The target was a VRR-NUC domain-containing protein from Campylobacterales, or possibly a single domain of it. The site was a patch where strands, a helix and their connecting loops meet, and the binder was a minibinder of 94 residues.

Target sequence: MSEQQIQKKIIDYLNRIGAYSVKTVATNRAGTPDILACLNGKFIAIEVKRPGGRVTPLQEHHINEIKKAGGIAFVAHSVDEVKQNLEELI

Starting binder sequence: SKEAREQVLRFLEILEEVAKTNPEKFQPVFLQFLAKFIRENAGDEDMDEEAQSLILLMMRSMAELTRNDYGSDPEALLAFVERFRERFERILEQ

Co-folded model of the target and the binder:
């Protein structure tokens, strides 16, 4: 399954649970998250990777900065990982 | 870049208007602009340091916006816009 197919499934899931979500055009040079969303008063940022894919240092920097600011940010390889990371928010 | 700066300046005007007239739309508008800004400025081969700083500023500001529960209070939202403007201006001075 391509990274783009995983992103689409994640966005479909986020919409089903009531999040307002948008997709970015991710670039490794900027390290920006692939999916941004708002749900239940929380800013959510998701970096999508194929199974076995790993985060770059710049991607990790963005995730950490979002967490420090009070948002939710993580790496996901599947919709199930998104569900796990959002368990307490739902 | 000068184009990225102009995008943020126009966005500030939109945010002020939304805060005054449709404050419940403030968060979605901010989020949509952030995504659009990333799509337009992060797709280039050589993304400059200023654009990177602006993207990070907007992501941090979005997290602040949601965390602090300003709700639909126009005064609180306008104060948020002013703080964002000040931080934006500091980036331009670098």
């Amino acid at each position: 399954m391509s990274e783009q197919q995983i992103q689409k499934k994640i966005i479909d899931y986020l919409n089903r649970i009531g999040a307002y979500s948008v997709k970015t055009v991710a670039t490794n040079r900027a390290g920006t998250p692939d999916i941004l969303a708002c749900l239940n008063g929380k800013f959510i940022a998701i970096e999508v990777k194929r199974p076995g894919g790993r985060v770059t240092p710049l991607q990790e920097h963005h995730i950490n900065e979002i967490k420090k600011a009070g948002g939710i940010a993580f790496v996901a390889h599947s919709v199930d990982e998104v569900k796990q990371n959002l368990e307490e928010l739902i | 870049s000068k184009e990225a700066r102009e995008q943020v300046l126009r966005f500030l005007e939109i945010l002020e208007e939304v805060a005054k007239t449709n404050p419940e739309k403030f968060q979605p508008v901010f989020l949509q602009f952030l995504a659009k800004f990333i799509r337009e400025n992060a797709g280039d081969e050589d993304m400059d340091e200023e654009a990177q700083s602006l993207i990070l500023l907007m992501m941090r500001s979005m997290a602040e916006l949601t965390r602090n529960d300003y709700g639909s209070d126009p005064e609180a939202l306008l104060a948020f816009v002013e703080r964002f403007r000040e931080r934006f201006e500091r980036i331009l001075e670098q």

At the start, the binder's second helix lay across a largely nonpolar surface that included the target's Tyr20, Val22, Leu36 and Phe43. The following loop reached the target's Arg29 and Ala30, and the third helix ran past target residues Pro33, His62, Glu65, Ile66 and Ala69. All structures and binding effects here were computed, so however believable, they remain untested predictions. Each round made one or more swaps in the binder, starting from the best design so far and being compared with it.

The first round tried Ala63Leu, which was predicted to impair binding. Ala63, in the binder's third helix, had rested against the target's Phe43 and Ala69. With leucine there, the binder could not be placed reliably on the target. Leucine is nonpolar like alanine but considerably larger, so the likely problem was lack of room.

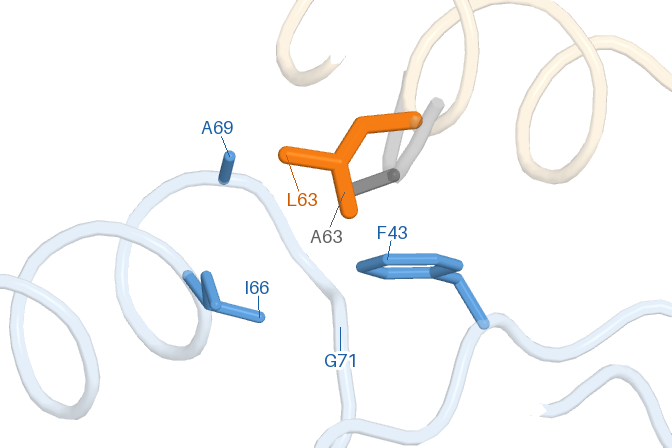
Ala63Leu beside the target's Phe43, Ile66, Ala69 and Gly71, with the old side chain gray, the new one orange and target residues blue, as in all close-ups. Dashes in these pictures mark polar contacts in a single prediction; the discussion ignores those that don't recur across predictions.

Round two combined Asp46Tyr, Leu56Gln and Ala63Leu, and binding was predicted to suffer greatly. The binder's loop residue Asp46 had made no consistent contact, while Leu56 in the third helix had leaned on the target's His62 and Glu65. The variant gave no dependable model of the complex. Ala63Leu had already been unfavorable alone, and the further loss could not be divided between the other two swaps.

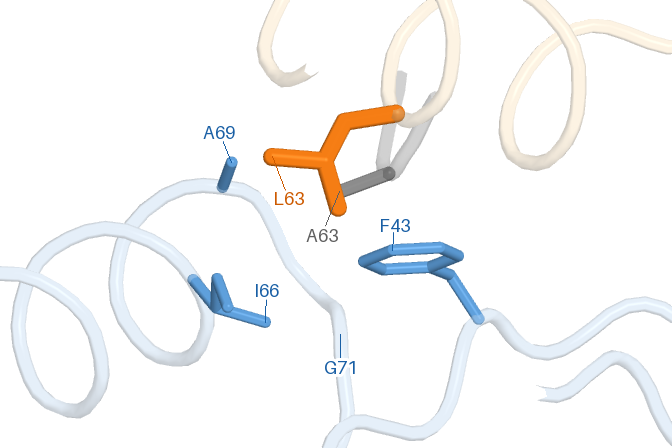
Ala63Leu, one of this round's swaps, with the target's Phe43, Ile66, Ala69 and Gly71.

Arg67Leu, in round three, was predicted to be harmless, though no better, and was not kept. The arginine, in the binder's third helix, had hydrogen-bonded to the backbone of the target's Ala69. Leucine cannot make that side-chain bond, and it only brushed the target's Gly41, Lys42 and Ala69. The bond therefore seemed dispensable.

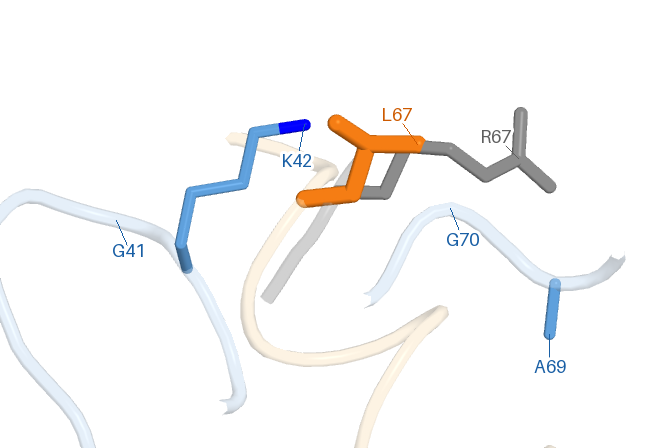
Arg67Leu with the target's Gly41, Lys42, Ala69 and Gly70.

In round four, Ala35Pro was predicted to be harmful. The alanine had sat in the binder's second helix against the target's Val22, and with proline the binder's position became uncertain. Proline lacks the backbone NH that a helix uses for hydrogen bonding, so it probably distorted a stretch that presented several side chains to the target.

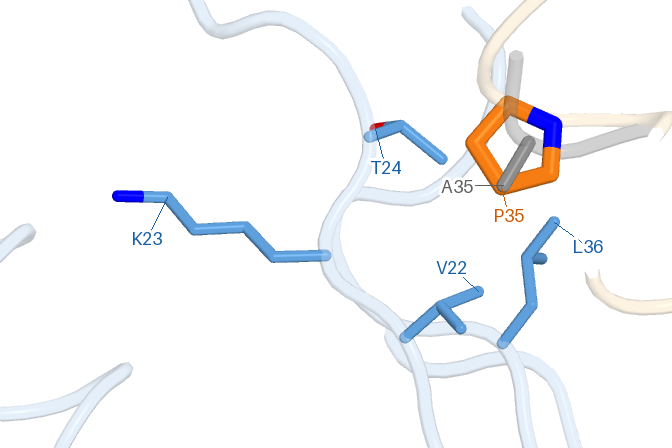
Ala35Pro with the target's Val22, Lys23, Thr24 and Leu36.

Round five brought Ile38Tyr, and with it a severe predicted impairment of binding. Ile38, further along the binder's second helix, had nestled against the target's Thr24 and Thr32, whose methyl groups offer some nonpolar surface. No trustworthy arrangement emerged with tyrosine, whose long, rigid ring may not have fitted the space.

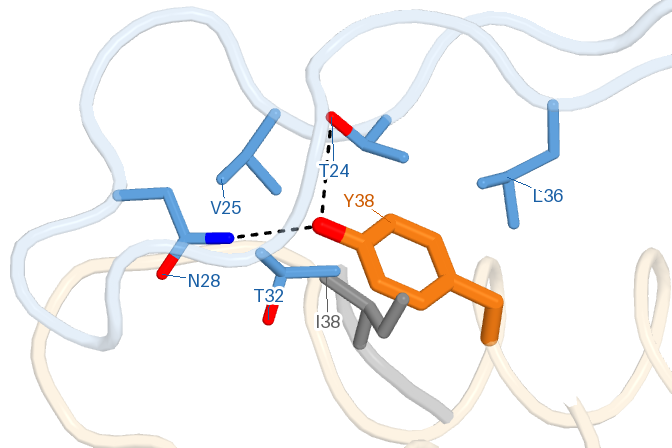
Ile38Tyr with the target's Thr24, Val25, Asn28, Thr32 and Leu36.

Ala63Lys, in round six, was predicted to be very harmful. Where the binder's alanine had met the target's Phe43 and Ala69, there was now a long, charged side chain, and the complex could not be modelled with confidence. Like leucine, lysine probably needed too much room, with the added cost of bringing a charge against nonpolar surface.

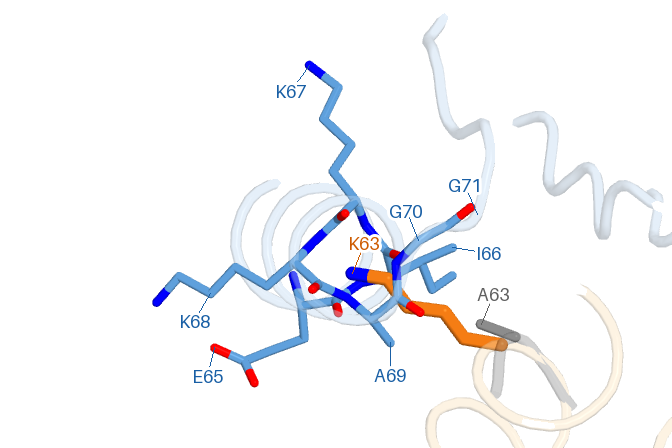
Ala63Lys, with the variant laid onto the earlier design's pose, near the target's Glu65, Ile66, Lys67, Lys68, Ala69, Gly70 and Gly71.

Round seven tried Ala63Gly, which was predicted to improve binding and became the best design so far. Glycine only grazed the target's Phe43, Ala69, Gly70 and Gly71, but contacts shifted elsewhere. The binder's Gln27 now lay against the target's Cys38 and Gly41 and hydrogen-bonded to the Gly41 backbone. Meanwhile, binder Ile55 left target Thr32, binder Met59 left target His62, and binder Thr66 stopped packing against target Phe43. Removing the methyl group may have let the helices settle more comfortably, which would agree with the poorer predictions for both larger residues.

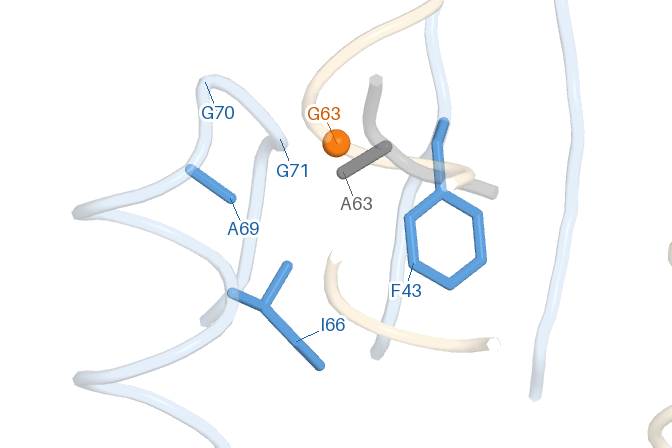
Ala63Gly with the target's Phe43, Ile66, Ala69, Gly70 and Gly71.

Asp44Glu, in round eight, was predicted to leave binding essentially unchanged and was set aside. Both versions of this binder loop residue made only glancing contact with the target's Arg29, so lengthening the acidic side chain achieved little. Elsewhere, binder Arg67 gained contact with target Ala69, while binder Arg39 lost its hydrogen bond to the backbone of target Lys23.

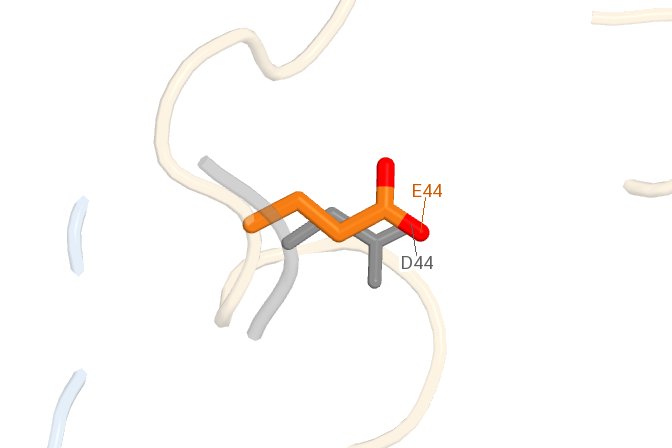
Asp44Glu, with no target residue close enough to be drawn.

In round nine, Ala42Gly was predicted to impair binding sharply. The alanine, in the same binder loop, had lightly touched the target's Thr27 and Ala30, and glycine kept only the touch on Thr27. So small a change in contacts did not explain the result. Glycine allows many more backbone conformations, and it may have loosened the loop.

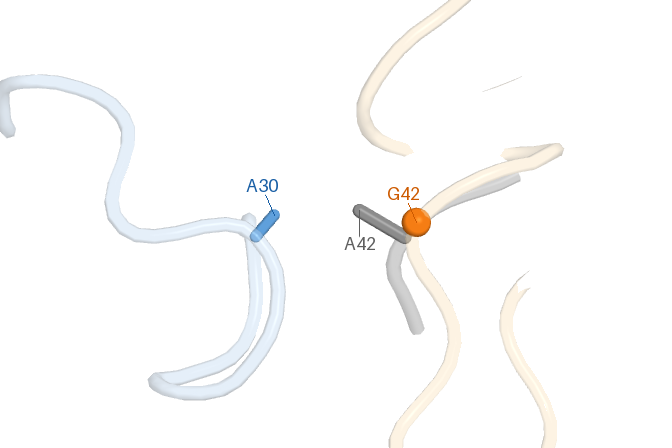
Ala42Gly with the target's Ala30.

Round ten tested Ile38Asn, a swap predicted to be strongly harmful. The binder's isoleucine had fitted against the target's Thr24 and Thr32, whereas asparagine left no convincing bound arrangement. Asparagine is similar in size, but it is polar and less suited to a helix. Together with the tyrosine result, this suggested that the spot needed both moderate size and nonpolar character.

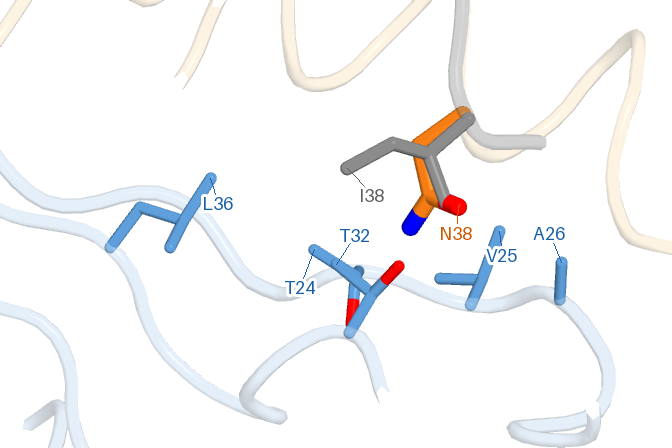
Ile38Asn with the target's Thr24, Val25, Ala26, Thr32 and Leu36.

Gln27Met, Pro28Met and Thr66Val came together in round eleven and were predicted to impair binding greatly. In the binder's second helix, Gln27 had contacted the target's Cys38 and Gly41, and Pro28 the target's Tyr20 and Cys38. In the third, Thr66 had lain against target Lys42, Gly70 and Gly71 and hydrogen-bonded to the backbone of Phe43. The variant had no reliable placement. Valine resembles threonine in shape but lacks its hydroxyl, and methionine offers neither glutamine's amide nor proline's rigidity. Any of these losses could have contributed.

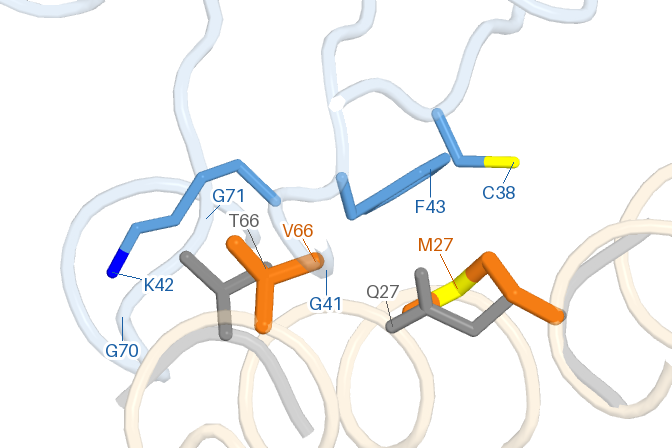
Thr66Val and Gln27Met, with the variant laid onto the earlier design's pose, near the target's Cys38, Gly41, Lys42, Phe43, Gly70 and Gly71.

Round twelve joined Asp44Gly, Glu45Leu and Met59Ile, with a very harmful predicted effect. The binder's two acidic loop residues had only skimmed the target's Arg29, while Met59 in the third helix had reached target Thr32, Pro33, Leu36 and Ile66. The modelled complex was now too uncertain to interpret. Removing negative charge near an arginine could have mattered, as could replacing flexible methionine with a side chain that branches close to the backbone, but neither was tested alone.

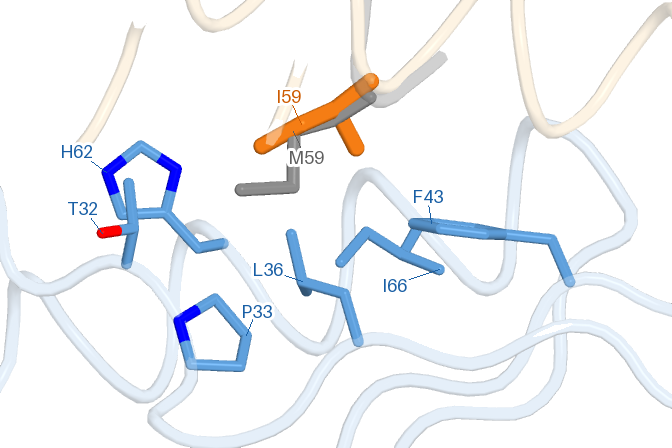
Met59Ile with the target's Thr32, Pro33, Leu36, Phe43, His62 and Ile66.

Leu56Asp, in round thirteen, was predicted to be helpful, and it joined Ala63Gly in the best design so far. The binder's leucine had rested on the target's Glu65, whereas aspartate just reached the target's His62. A polar residue may have suited this polar edge better, although the contacts gave no clear reason to favor an acid so near a glutamate. Elsewhere, binder Ala42 gained a backbone-to-backbone hydrogen bond with target Arg29, while binder Ile38 lost contact with target Thr24 and binder Arg39 lost its bond to target Lys23.

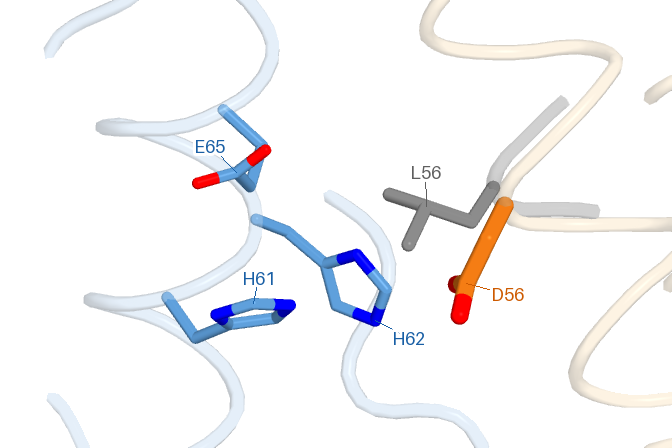
Leu56Asp with the target's His61, His62 and Glu65.

Round fourteen tried Gln27Phe, and binding was predicted to be impaired. The new ring on the binder kept glutamine's contacts with the target's Cys38 and Gly41 and extended to Lys42 and Phe43, but it could not hydrogen-bond to the Gly41 backbone. Binder Ile38 and Arg39 also recovered their links to target Thr24 and Lys23, respectively. In this setting, the wider contact apparently did not repay the lost polar bond or the added bulk.

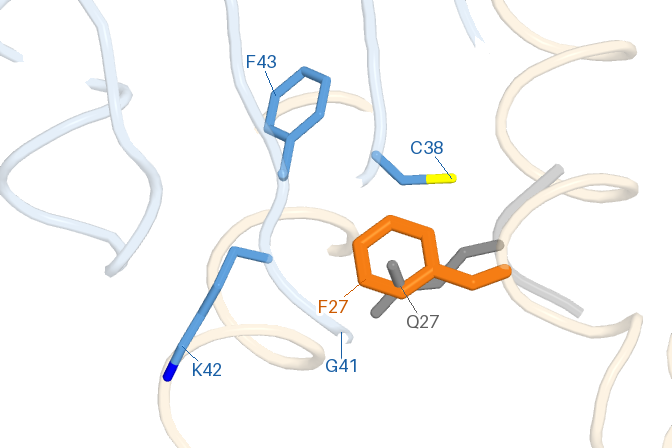
Gln27Phe with the target's Cys38, Gly41, Lys42 and Phe43.

A large predicted impairment followed Met62Tyr in round fifteen. The methionine, in the binder's third helix, had lain against the target's Phe43, and tyrosine left the binder without a well-defined position. Pairing two aromatic rings can look attractive, but tyrosine cannot bend into a narrow gap as methionine can, and crowding was the likely cause.

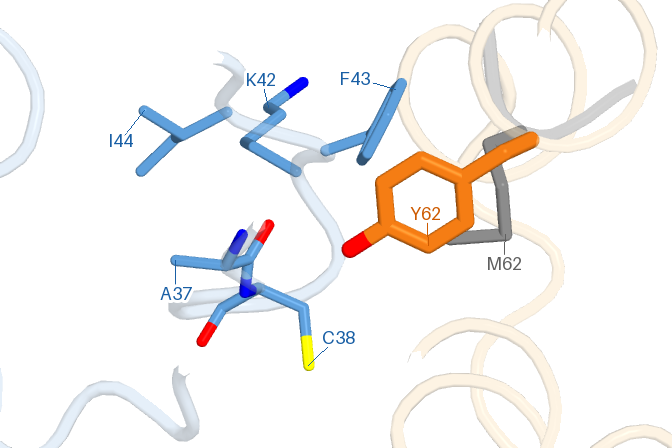
Met62Tyr, with the variant laid onto the earlier design's pose, near the target's Ala37, Cys38, Lys42, Phe43 and Ile44.

Round sixteen combined Gln27Phe, Gln32Lys and Gly43Ser, which together were predicted to be harmful. The binder's Phe27 again gave up the hydrogen bond to target Gly41 while covering target Cys38, Gly41, Lys42 and Phe43. Gln32, in the second helix, had both rested on and hydrogen-bonded to the target's Tyr20, which lysine scarcely reached. In the binder's loop, Gly43 had brushed target Thr27 and Arg29, and serine brushed only Thr27. Since Gln27Phe was unfavorable alone, the cost of the other swaps remained unclear.

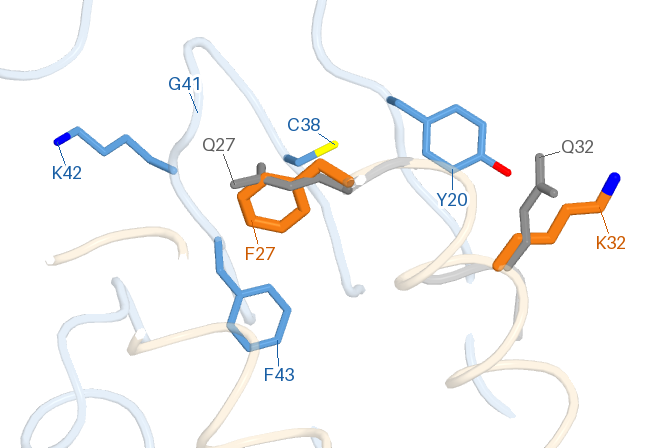
Gln27Phe and Gln32Lys with the target's Tyr20, Cys38, Gly41, Lys42 and Phe43.

In round seventeen, Arg67Glu was predicted to impair binding severely. The binder's arginine had hydrogen-bonded to the backbone of the target's Lys68 and Ala69 and lain against Gly70, while glutamate gave no credible complex. Leucine had been tolerated here in an earlier design, so losing the arginine was probably not the whole explanation. The target's helix ends at this point, exposing partially negative carbonyl oxygens that could repel an acid despite the nearby lysines.

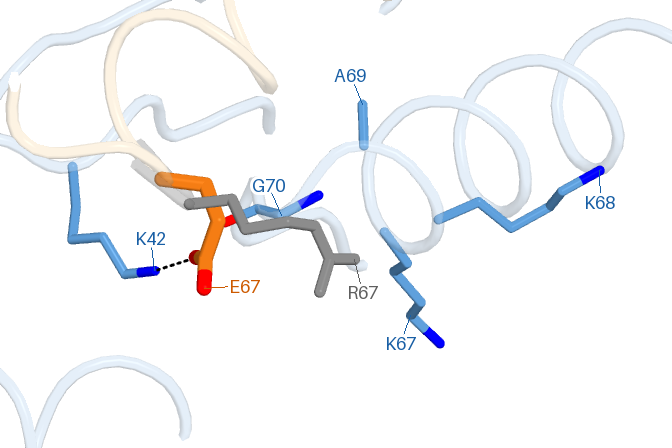
Arg67Glu with the target's Lys42, Lys67, Lys68, Ala69 and Gly70.

Round eighteen brought together Gln27Phe, Met59Leu and Met62Gly. The set was predicted to improve binding, and all three swaps entered the best design so far. The binder's Phe27 once more traded the hydrogen bond to target Gly41 for added contact with target Lys42 and Phe43. Leu59 kept methionine's contacts with target Pro33 and Ile66, exchanging Phe43 for His62. Gly62 made only slight contact with target Phe43, on which methionine had rested. Binder Ile38 and Arg39 both gained contact with target Thr24, and Arg39 regained its bond to the backbone of target Lys23.

Because Gln27Phe had been unfavorable alone, the gain evidently depended on one or both companions. Trimming binder position 62 may have made room for the new ring beside target Phe43, which would fit the poor prediction for tyrosine there, but no variant isolated that effect.

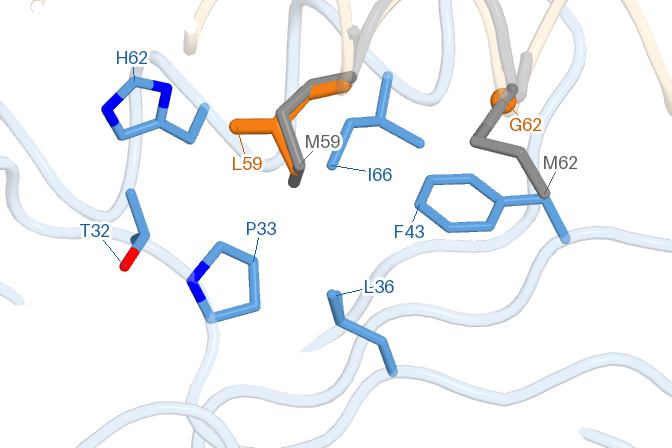
Met59Leu and Met62Gly with the target's Thr32, Pro33, Leu36, Phe43, His62 and Ile66.

That design was the best overall, carrying Gln27Phe, Leu56Asp, Met59Leu, Met62Gly and Ala63Gly. It was predicted to bind far better than the starting design, and its interface was modelled with confidence.

Final binder sequence: SKEAREQVLRFLEILEEVAKTNPEKFFPVFLQFLAKFIRENAGDEDMDEEAQSLIDLMLRSGGELTRNDYGSDPEALLAFVERFRERFERILEQ

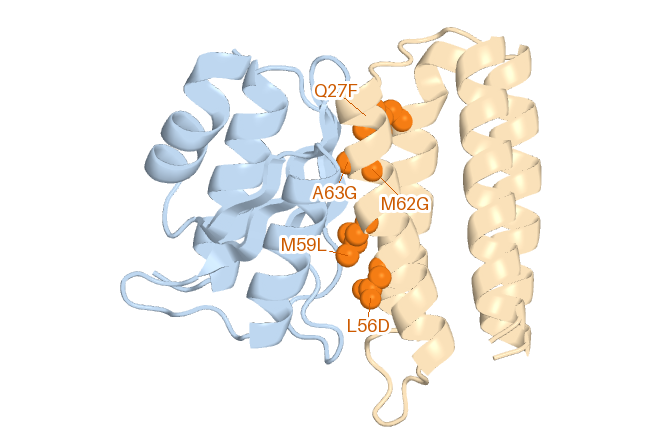
The whole final complex, with the target pale blue, the binder pale orange and the side chains that differ from the start shown as orange spheres.

Overall, the predictions favored a close, mostly nonpolar fit over the target's Tyr20, Val22, Leu36, Cys38 and Phe43. The binder's Pro28, Leu31, Leu34 and Ala35 supplied much of it, with Ile38 against target Thr24 and Thr32, and Leu59 against target Pro33, His62 and Ile66. Around this core, binder Gln32 hydrogen-bonded to target Tyr20, and binder Arg39, Ala42 and Thr66 to the target's backbone, although the value of those bonds was not tested separately.

The predictions also favored leaving room beside the target's Phe43 and Ala69. Glycine did best at binder position 63, and phenylalanine at 27 paid off only alongside leucine at 59 and glycine at 62. Among the other binder positions, 38 preferred a medium-sized aliphatic side chain, 42 preferred alanine to glycine, 56 preferred aspartate to leucine, and 67 accepted arginine or leucine. The choices predicted to be worth avoiding were bulky side chains at 62 and 63, proline at 35, tyrosine or asparagine at 38, glycine at 42 and glutamate at 67.